Nanobody mutations against holo-[acyl-carrier-protein] synthase

The target is bacterial holo-[acyl-carrier-protein] synthase: MILGIGSDIVHVPRIARAMEKPRFLARVYTPGERAYAQGRRAGAAASFAARFAGKEAVLKAFGTGLRDGTLRDIEILPDALGAPQVTLAGRFAERAAKLGVAKIWMTLSHEREYATAYCVLEGQR

The starting nanobody, numbered sequentially rather than by an antibody scheme: QVQLQESGGGLVQAGGSLRLSCAVSGILVSLAAMYWYRQAPGKQRELVAIIYSSGRINYADSAKGRFTISRDNTKNTVYLQMDNLKPEDTAVYYCNAIKNNTFYWGQGTQVTVSS

Computed backbone of the complex, before any changes:
């Protein structure tokens, strides 16, 4: 059963400008996400933008906004095949358990100045 | 097939300690996010602790300072050490894993803390 769907599109230069502020990266991204994206060197802004779009897509899929959670409670890192793996913490982990989320579908894409993400929350029957 | 099996629950007096274990097969605990949740009668399931695949750890406020999550990658097992237990810690404790965006749950183990 589909419990929710969300998508987002992010202008990569906006993220590149925001990255100039150290507090932005620490406020939005987990240590793991920062280490991964900064390791992309010239591709760092696109990597951060894609993850920003992914976090927004998750919020929209839940439909509850941040409330008392933070964007760092939604971690998006690649698996061994490069596919986005979503790990939830804090209030988002509790929301997922309450809703009976069985699987989180996530895809990220990037073309020139835009990054996009789609998220589907799938529950048990 | 992925299986999670909790053990180590039981009856303990307030102020006591218990160590819960979650034996995992079908996935490597080193490559998954591993969770402990608990559910008291008539209440919603609440998060207790997370250990990420990286080894990074996060605790719910109710667990900070009293509970410790850990893992043994060679035994493919996750632990929850619970110290200074209180009657309000009485609940069924569940192990949970997220791997490849899929959630896997154990059957739970009962922890009962008497005053």

Every structure and binding outcome here is a prediction from a modeled interface, not a measurement.

What happens when the nanobody receives Tyr35Met in CDR1 and Tyr52Gln in CDR2?

Prediction: Predicted binding is much weaker. In the starting design, Tyr35 rests against target Leu88 and hydrogen-bonds to its backbone, while Tyr52 lies against target Glu75 and Thr87. The mutant cannot be placed reliably, so its contacts are unknown. Trading two rigid rings for flexible chains may loosen the fit, though either mutation could be responsible. The starting sequence remains the working design.

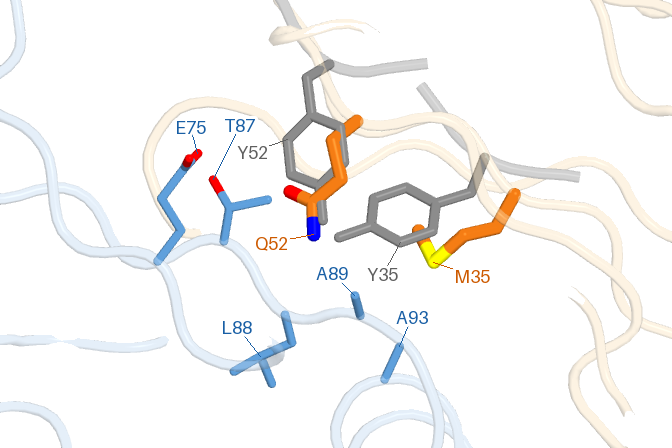
Tyr35Met and Tyr52Gln near target Glu75, Thr87 and Leu88, with old side chains gray, new ones orange and target residues blue. Each close-up shows one of several predicted models, with close polar atoms joined by dashes; the text goes by what most predictions agree on, which may be fewer bonds.

How does Phe103Tyr in CDR3 fare?

Prediction: This mutant is predicted to bind far more weakly. Phe103 sits among target Ala96, Val101, Ala102 and Ile104, and its backbone hydrogen-bonds to that of Ala102. Tyrosine adds only a hydroxyl, which may be hard to accommodate on this nonpolar patch in the present design, but there is no dependable model of the mutant to check.

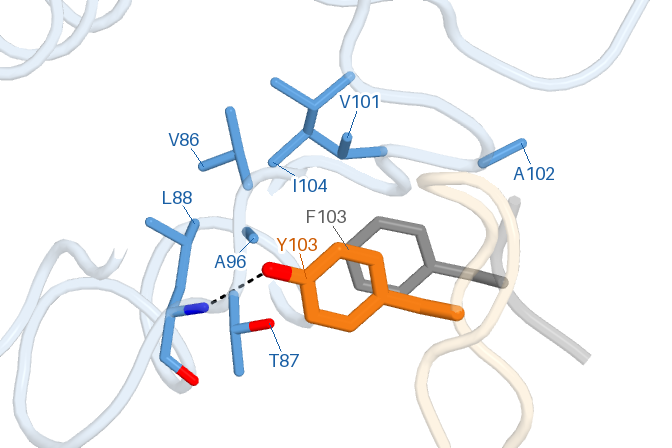
Phe103Tyr among target Ala96, Val101, Ala102 and Ile104.

What follows from pairing Tyr52Asn with Asn100Thr in CDR3?

Prediction: Predicted binding is sharply reduced. Asparagine probably cannot cover target Glu75 and Thr87 as the Tyr52 ring does. Asn100 bonds to target Lys103 through its own backbone, which threonine could in principle still do. The mutant's position is uncertain, however, and the two effects cannot be separated.

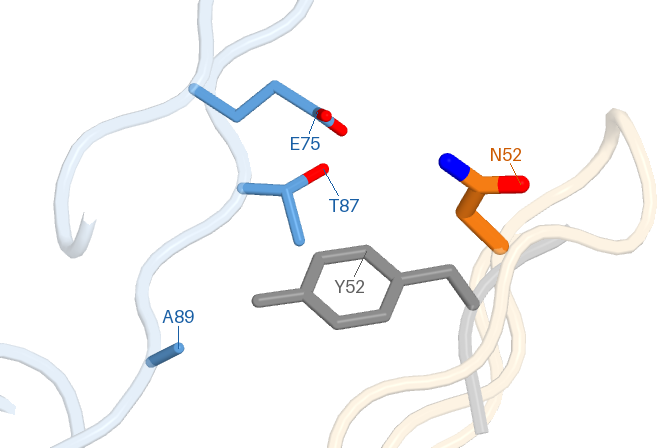
Tyr52Asn beside target Glu75, Thr87 and Ala89.

How do Leu31Glu and Ala33Ile, both in CDR1, affect the design?

Prediction: The mutant is a much poorer predicted binder. Leu31 only grazes target Gln85, as Ala33 does target Thr87. One mutation adds a charge and the other adds branched bulk near a target strand. Either might disturb the approach, and no clear binding arrangement emerges.

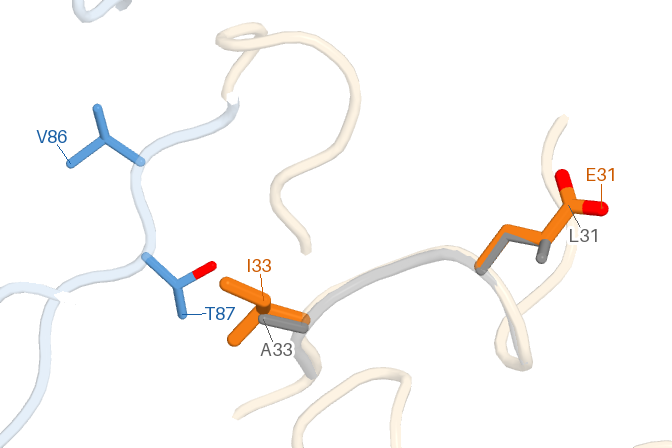
Leu31Glu and Ala33Ile, overlaid on the working design's pose, near target Val86 and Thr87.

What about Tyr52Phe together with Thr102His in CDR3?

Prediction: Predicted binding is far weaker, and the modeled complex is unreliable. Phenylalanine keeps the ring that lies on target Glu75 and Thr87 but drops its hydroxyl. Histidine puts a larger ring in place of the Thr102 side chain, which hydrogen-bonds to target Lys103. Either missing hydroxyl, or the added bulk, could account for the result.

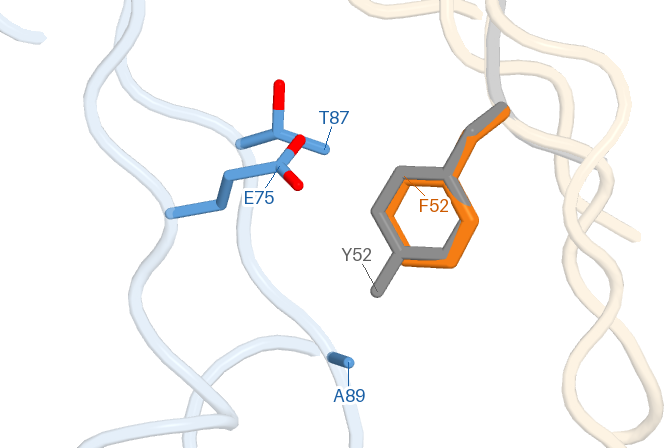
Tyr52Phe with target Glu75, Thr87 and Ala89.

What comes of Asn100Gln and Asn101Trp, neighbors in CDR3?

Prediction: The nanobody is predicted to bind much more weakly. Asn101 hydrogen-bonds to the backbone of target Pro84, Val86 and Ile104, and its own backbone also pairs with Ile104. Tryptophan is probably too large to stand in for this compact amide. Glutamine need not break the backbone bond from position 100 to target Lys103, but without a credible placement neither mutation can be singled out.

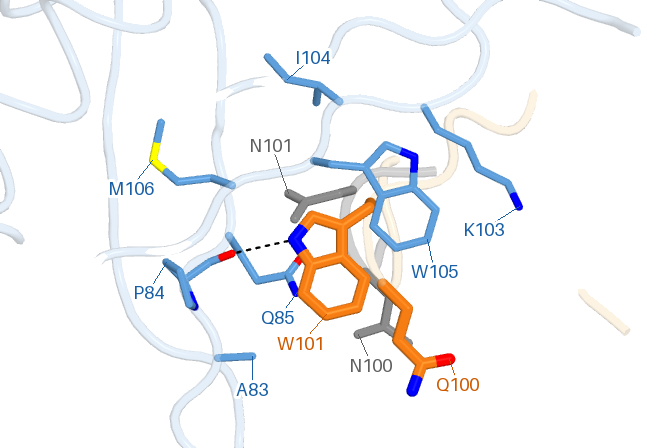
Asn100Gln and Asn101Trp near target Pro84, Gln85, Lys103 and Ile104.

What does Ala33Phe do on its own?

Prediction: Predicted binding is much weaker. The alanine methyl just reaches target Thr87, and with a phenyl ring added the nanobody finds no convincing placement. Crowding is a reasonable inference: a light contact does not necessarily mean there is room to fill.

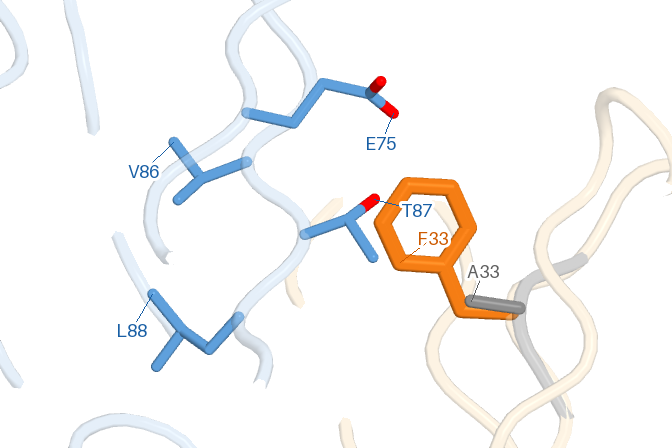
Ala33Phe, superimposed on the working design's pose, with target Glu75, Val86, Thr87 and Leu88.

What is the effect of Ile50Val in CDR2 with Thr102Trp?

Prediction: Predicted binding is reduced, though less severely than in the preceding mutants. Ile50 touches target Ala89, and Thr102 hydrogen-bonds to target Lys103. Valine shortens the first side chain, while tryptophan replaces a small hydroxyl-bearing one with a large ring system. Both contacts could suffer, but the modeled complex is too uncertain to tell.

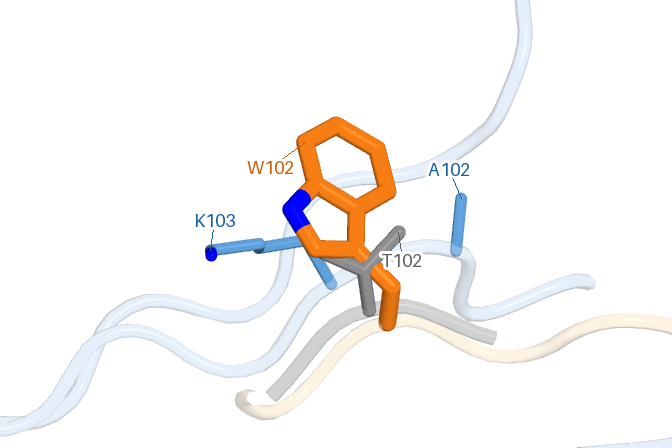
Thr102Trp next to target Ala102 and Lys103.

How does the design respond to Tyr35Phe?

Prediction: It is predicted to bind much more weakly. Phenylalanine keeps the ring that rests on target Leu88 but lacks the hydroxyl that bonds to that residue's backbone. Although the mutant's contacts cannot be read, the hydroxyl is the only difference, which suggests that this hydrogen bond is an anchor.

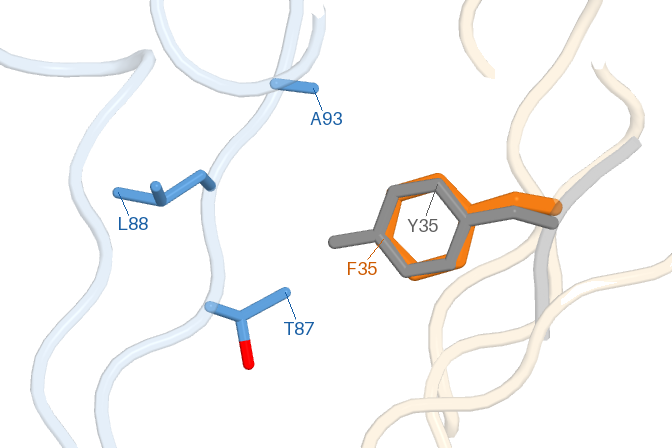
Tyr35Phe with target Thr87, Leu88 and Ala93.

What happens with Ser53Arg in CDR2?

Prediction: Predicted binding is much stronger. Ser53 makes no consistent contact with the target, whereas Arg53 hydrogen-bonds to the backbone of target Pro78 and lies against target Gln85. Arginine's length and hydrogen-bond donors seem to let it engage a surface beyond serine's reach. Ser53Arg enters the working design.

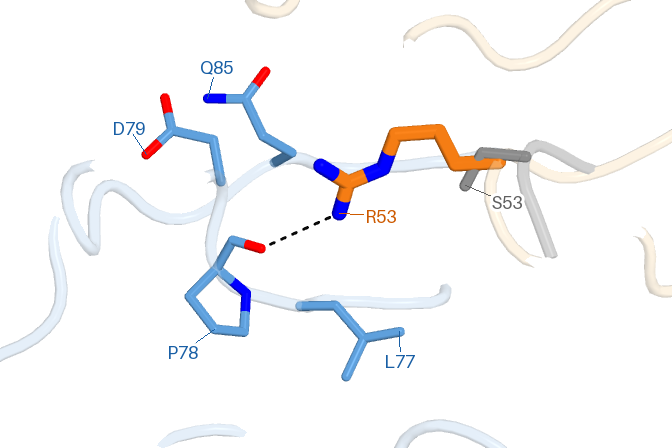
Ser53Arg near target Leu77, Pro78, Asp79 and Gln85.

With Arg53 in place, what do Tyr52Asn and Arg56Tyr do in the same loop?

Prediction: Predicted binding is greatly reduced. Asn52 hydrogen-bonds to target Glu75 but gives up the ring's packing on Glu75 and Thr87. Arg56 has a salt bridge to Glu75 and touches target Pro31, and Tyr56 keeps neither. Elsewhere, nanobody Ala33 settles against Thr87, but Ile50 leaves target Ala89, and Asn100 and Thr102 lose their bonds to target Lys103. Such scattered losses suggest that the whole nanobody shifts.

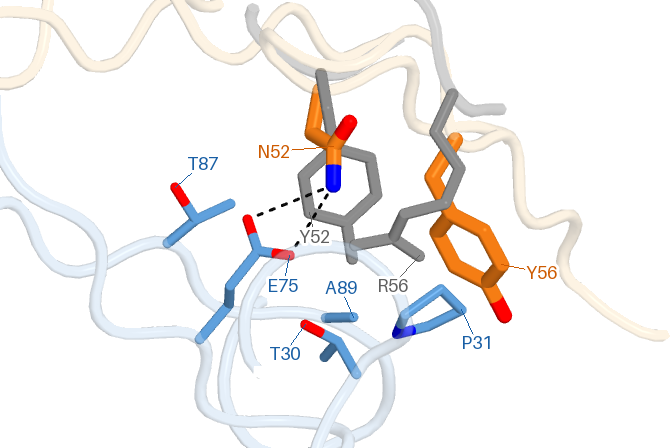
Tyr52Asn and Arg56Tyr with target Pro31, Glu75 and Thr87.

How does the CDR3 pair Ile98Leu and Phe103Tyr fare?

Prediction: This mutant is predicted to bind much more tightly. Ile98 only skims target Val86, while Leu98, branching farther from the backbone, packs against target Thr87. Tyr103 keeps the contacts with target Val101, Ala102 and Ile104, including the backbone bond, but leaves Ala96. Nanobody Thr102 now leans on target Lys103, while Asn100 loses its bond there. Tyr35's packing against target Leu88 and Ile50's against target Ala89 also fade.

Since Phe103Tyr alone is unfavorable in the starting design, Leu98 or Arg53 may change the seating enough to accommodate it. The gain cannot be assigned to either new mutation alone, and both are carried forward.

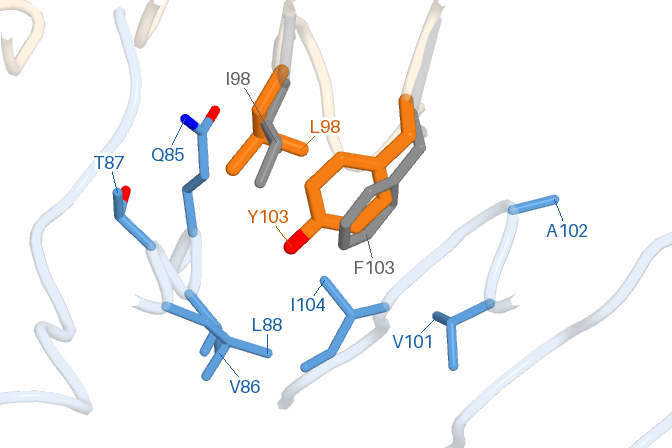
Ile98Leu and Phe103Tyr with target Val86, Thr87, Val101, Ala102 and Ile104.

What results from combining Tyr35Ser and Arg56Leu?

Prediction: The mutant is a far poorer predicted binder, with no well-defined position on the target. Serine has a hydroxyl but is probably too short to bring it to the backbone of target Leu88. Leucine cannot form Arg56's salt bridge with target Glu75 and may not reach target Thr30 and Pro31. Given the Tyr35Phe result, the change at position 35 could be enough.

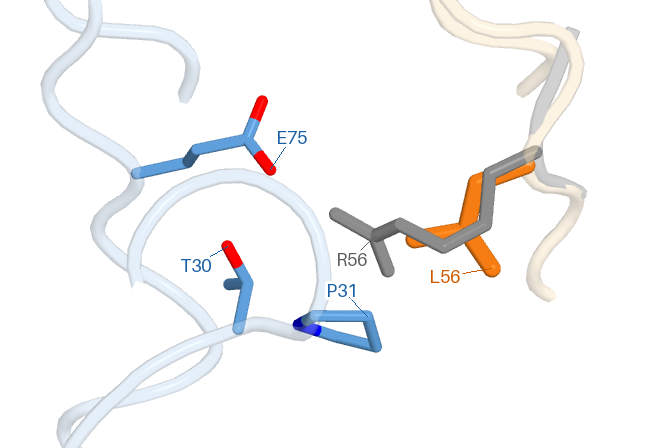
Arg56Leu, laid over the working design's pose, near target Thr30, Pro31 and Glu75.

How do Ile50Leu and Arg56Ile compare with the working design?

Prediction: Predicted binding is essentially unchanged. Ile50 now only brushes target Thr87, Leu88 and Ala89, and Leu50 makes firmer contact with Ala89. Ile56 stays against target Pro31 but loses target Thr30 and the salt bridge to Glu75. Either the salt bridge contributes little or the leucine offsets its loss. Neither mutation is kept.

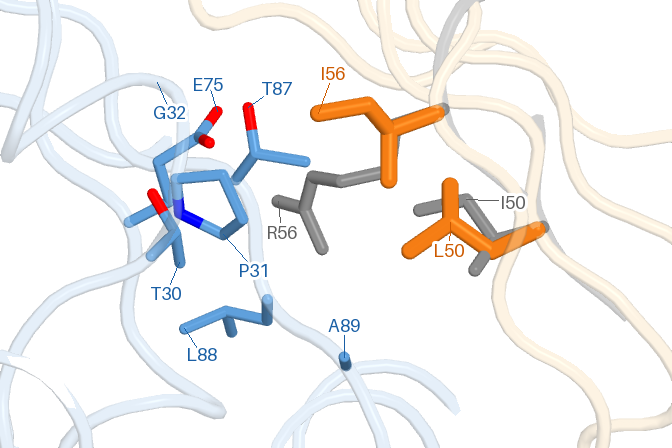
Ile50Leu and Arg56Ile with target Thr30, Pro31, Glu75 and Ala89.

What is the effect of Asn100Asp with Thr102Ser?

Prediction: Predicted binding stays about the same. Asn100 has only glancing contact with target Asp79 and Gln85, and Asp100 brings a negative charge close to Asp79. Ser102 rests against target Lys103 as threonine does. The like charges carry no evident net cost, which the contacts do not explain. The working design stays as it is.

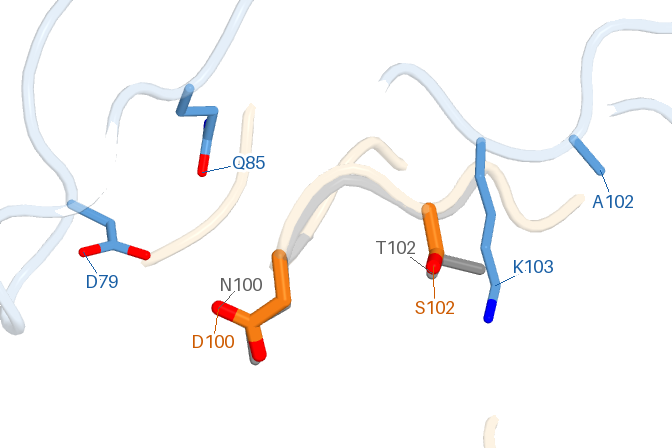
Asn100Asp and Thr102Ser near target Asp79, Gln85 and Lys103.

What does Asn101Val do alone?

Prediction: Predicted binding is greatly reduced. In the working design, Asn101 pairs its backbone with target Ile104 and touches target Trp105. Val101 keeps both contacts and adds packing against target Lys103 and Ile104, while nanobody Arg56 slips off target Pro31. These changes do not explain so large a drop. One possibility is that a branched, nonpolar side chain suits the loop's shape or its polar surroundings poorly.

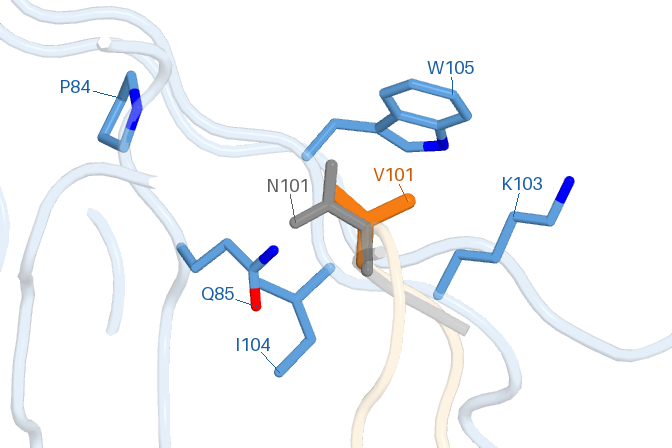
Asn101Val beside target Lys103, Ile104 and Trp105.

How does the design respond to Ala33Asn?

Prediction: It is predicted to bind far more weakly. Where alanine just reaches target Thr87, asparagine presses against it and forms a hydrogen bond. Nanobody Ile50 regains target Ala89, but Tyr52 loses its packing on target Glu75, and Arg56 leaves target Pro31. The larger side chain may push CDR2 out of position, which would also fit the results with isoleucine and phenylalanine here.

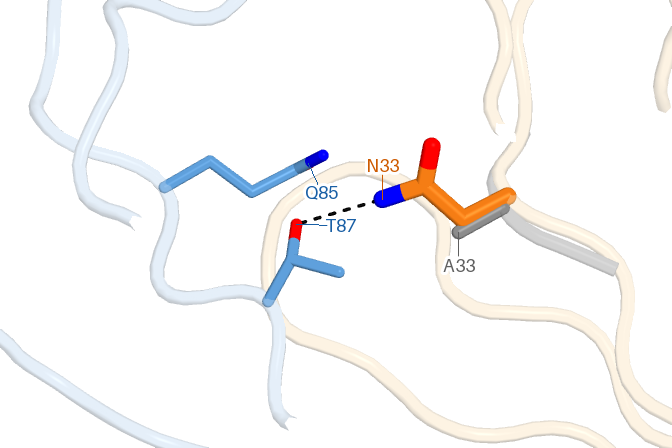
Ala33Asn next to target Gln85 and Thr87.

What follows from Asn101Gln together with Tyr103Trp?

Prediction: Predicted binding is much weaker. Asn101 and Tyr103 pair their backbones with target Ile104 and Ala102, respectively, and the Tyr103 ring fits against those residues and target Val101. Both mutations add size and might disrupt this close pairing, though the mutant cannot be positioned well enough to confirm it.

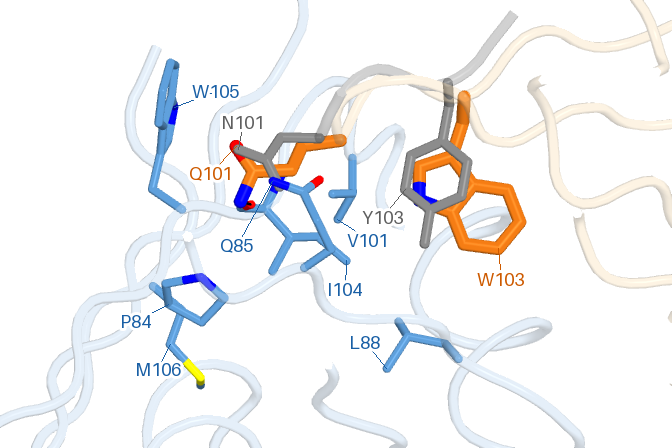
Asn101Gln and Tyr103Trp with target Gln85, Val101, Ile104 and Trp105.

What happens with Lys99His and Asn100Arg in CDR3?

Prediction: Predicted binding is improved. Neither lysine nor histidine at position 99 engages the target consistently. Asn100 only skims target Asp79 and Gln85, whereas Arg100 forms a salt bridge with Asp79 and lies against target Leu81. The long, positively charged side chain is the likelier source of the gain, although it is not tested alone. Both mutations enter the working design.

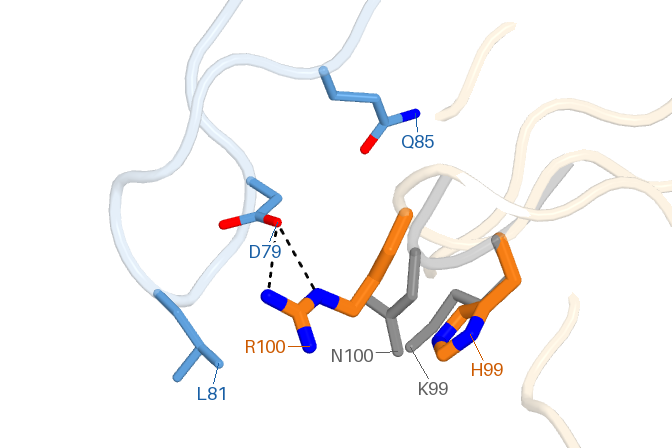
Lys99His and Asn100Arg near target Asp79, Leu81 and Gln85.

The best design overall carries Ser53Arg, Ile98Leu, Lys99His, Asn100Arg and Phe103Tyr. It is predicted to bind much more tightly than the starting nanobody, and its interface is modeled with confidence.

Its sequence is: QVQLQESGGGLVQAGGSLRLSCAVSGILVSLAAMYWYRQAPGKQRELVAIIYRSGRINYADSAKGRFTISRDNTKNTVYLQMDNLKPEDTAVYYCNALHRNTYYWGQGTQVTVSS

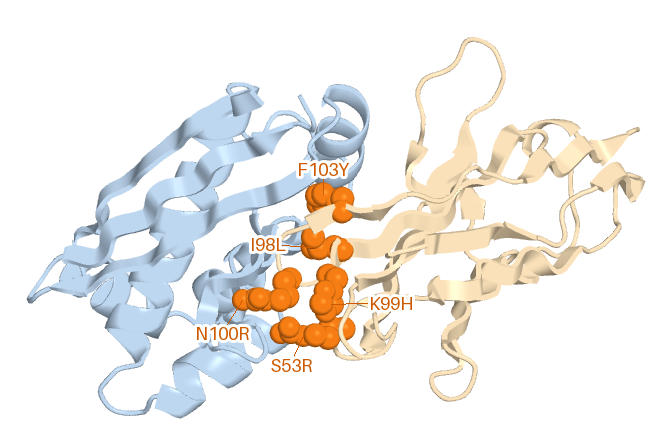
The whole final complex, with the target pale blue, the nanobody pale orange and the side chains that differ from the start as orange spheres.

Against this target, the predictions favor a CDR3 that pairs its backbone with target Ala102 and Ile104. They prefer asparagine at nanobody position 101, a small hydroxyl-bearing residue at 102 and a single aromatic ring at 103, with tyrosine favored there only in the company of Leu98 and Arg53. Along target Thr87 and Leu88, they favor Tyr35 with its hydroxyl intact, Tyr52, Leu98 and a small alanine at 33. Framework residues Tyr37, Gln44, Leu47 and Trp105 meet the target helix from Ala93 to Lys98, though no mutation tests them.

The predicted gains come with changes at positions that make little or no contact, including arginine at 53 for the backbone of target Pro78 and arginine at 100 for target Asp79. The salt bridge at 56 appears replaceable, at least by isoleucine alongside Leu50. The predictions disfavor enlarging position 33, replacing Tyr35 or Asn101, and the combinations that remove Tyr52 or put bulkier rings at 102 or 103, even when a replacement makes new contacts of its own.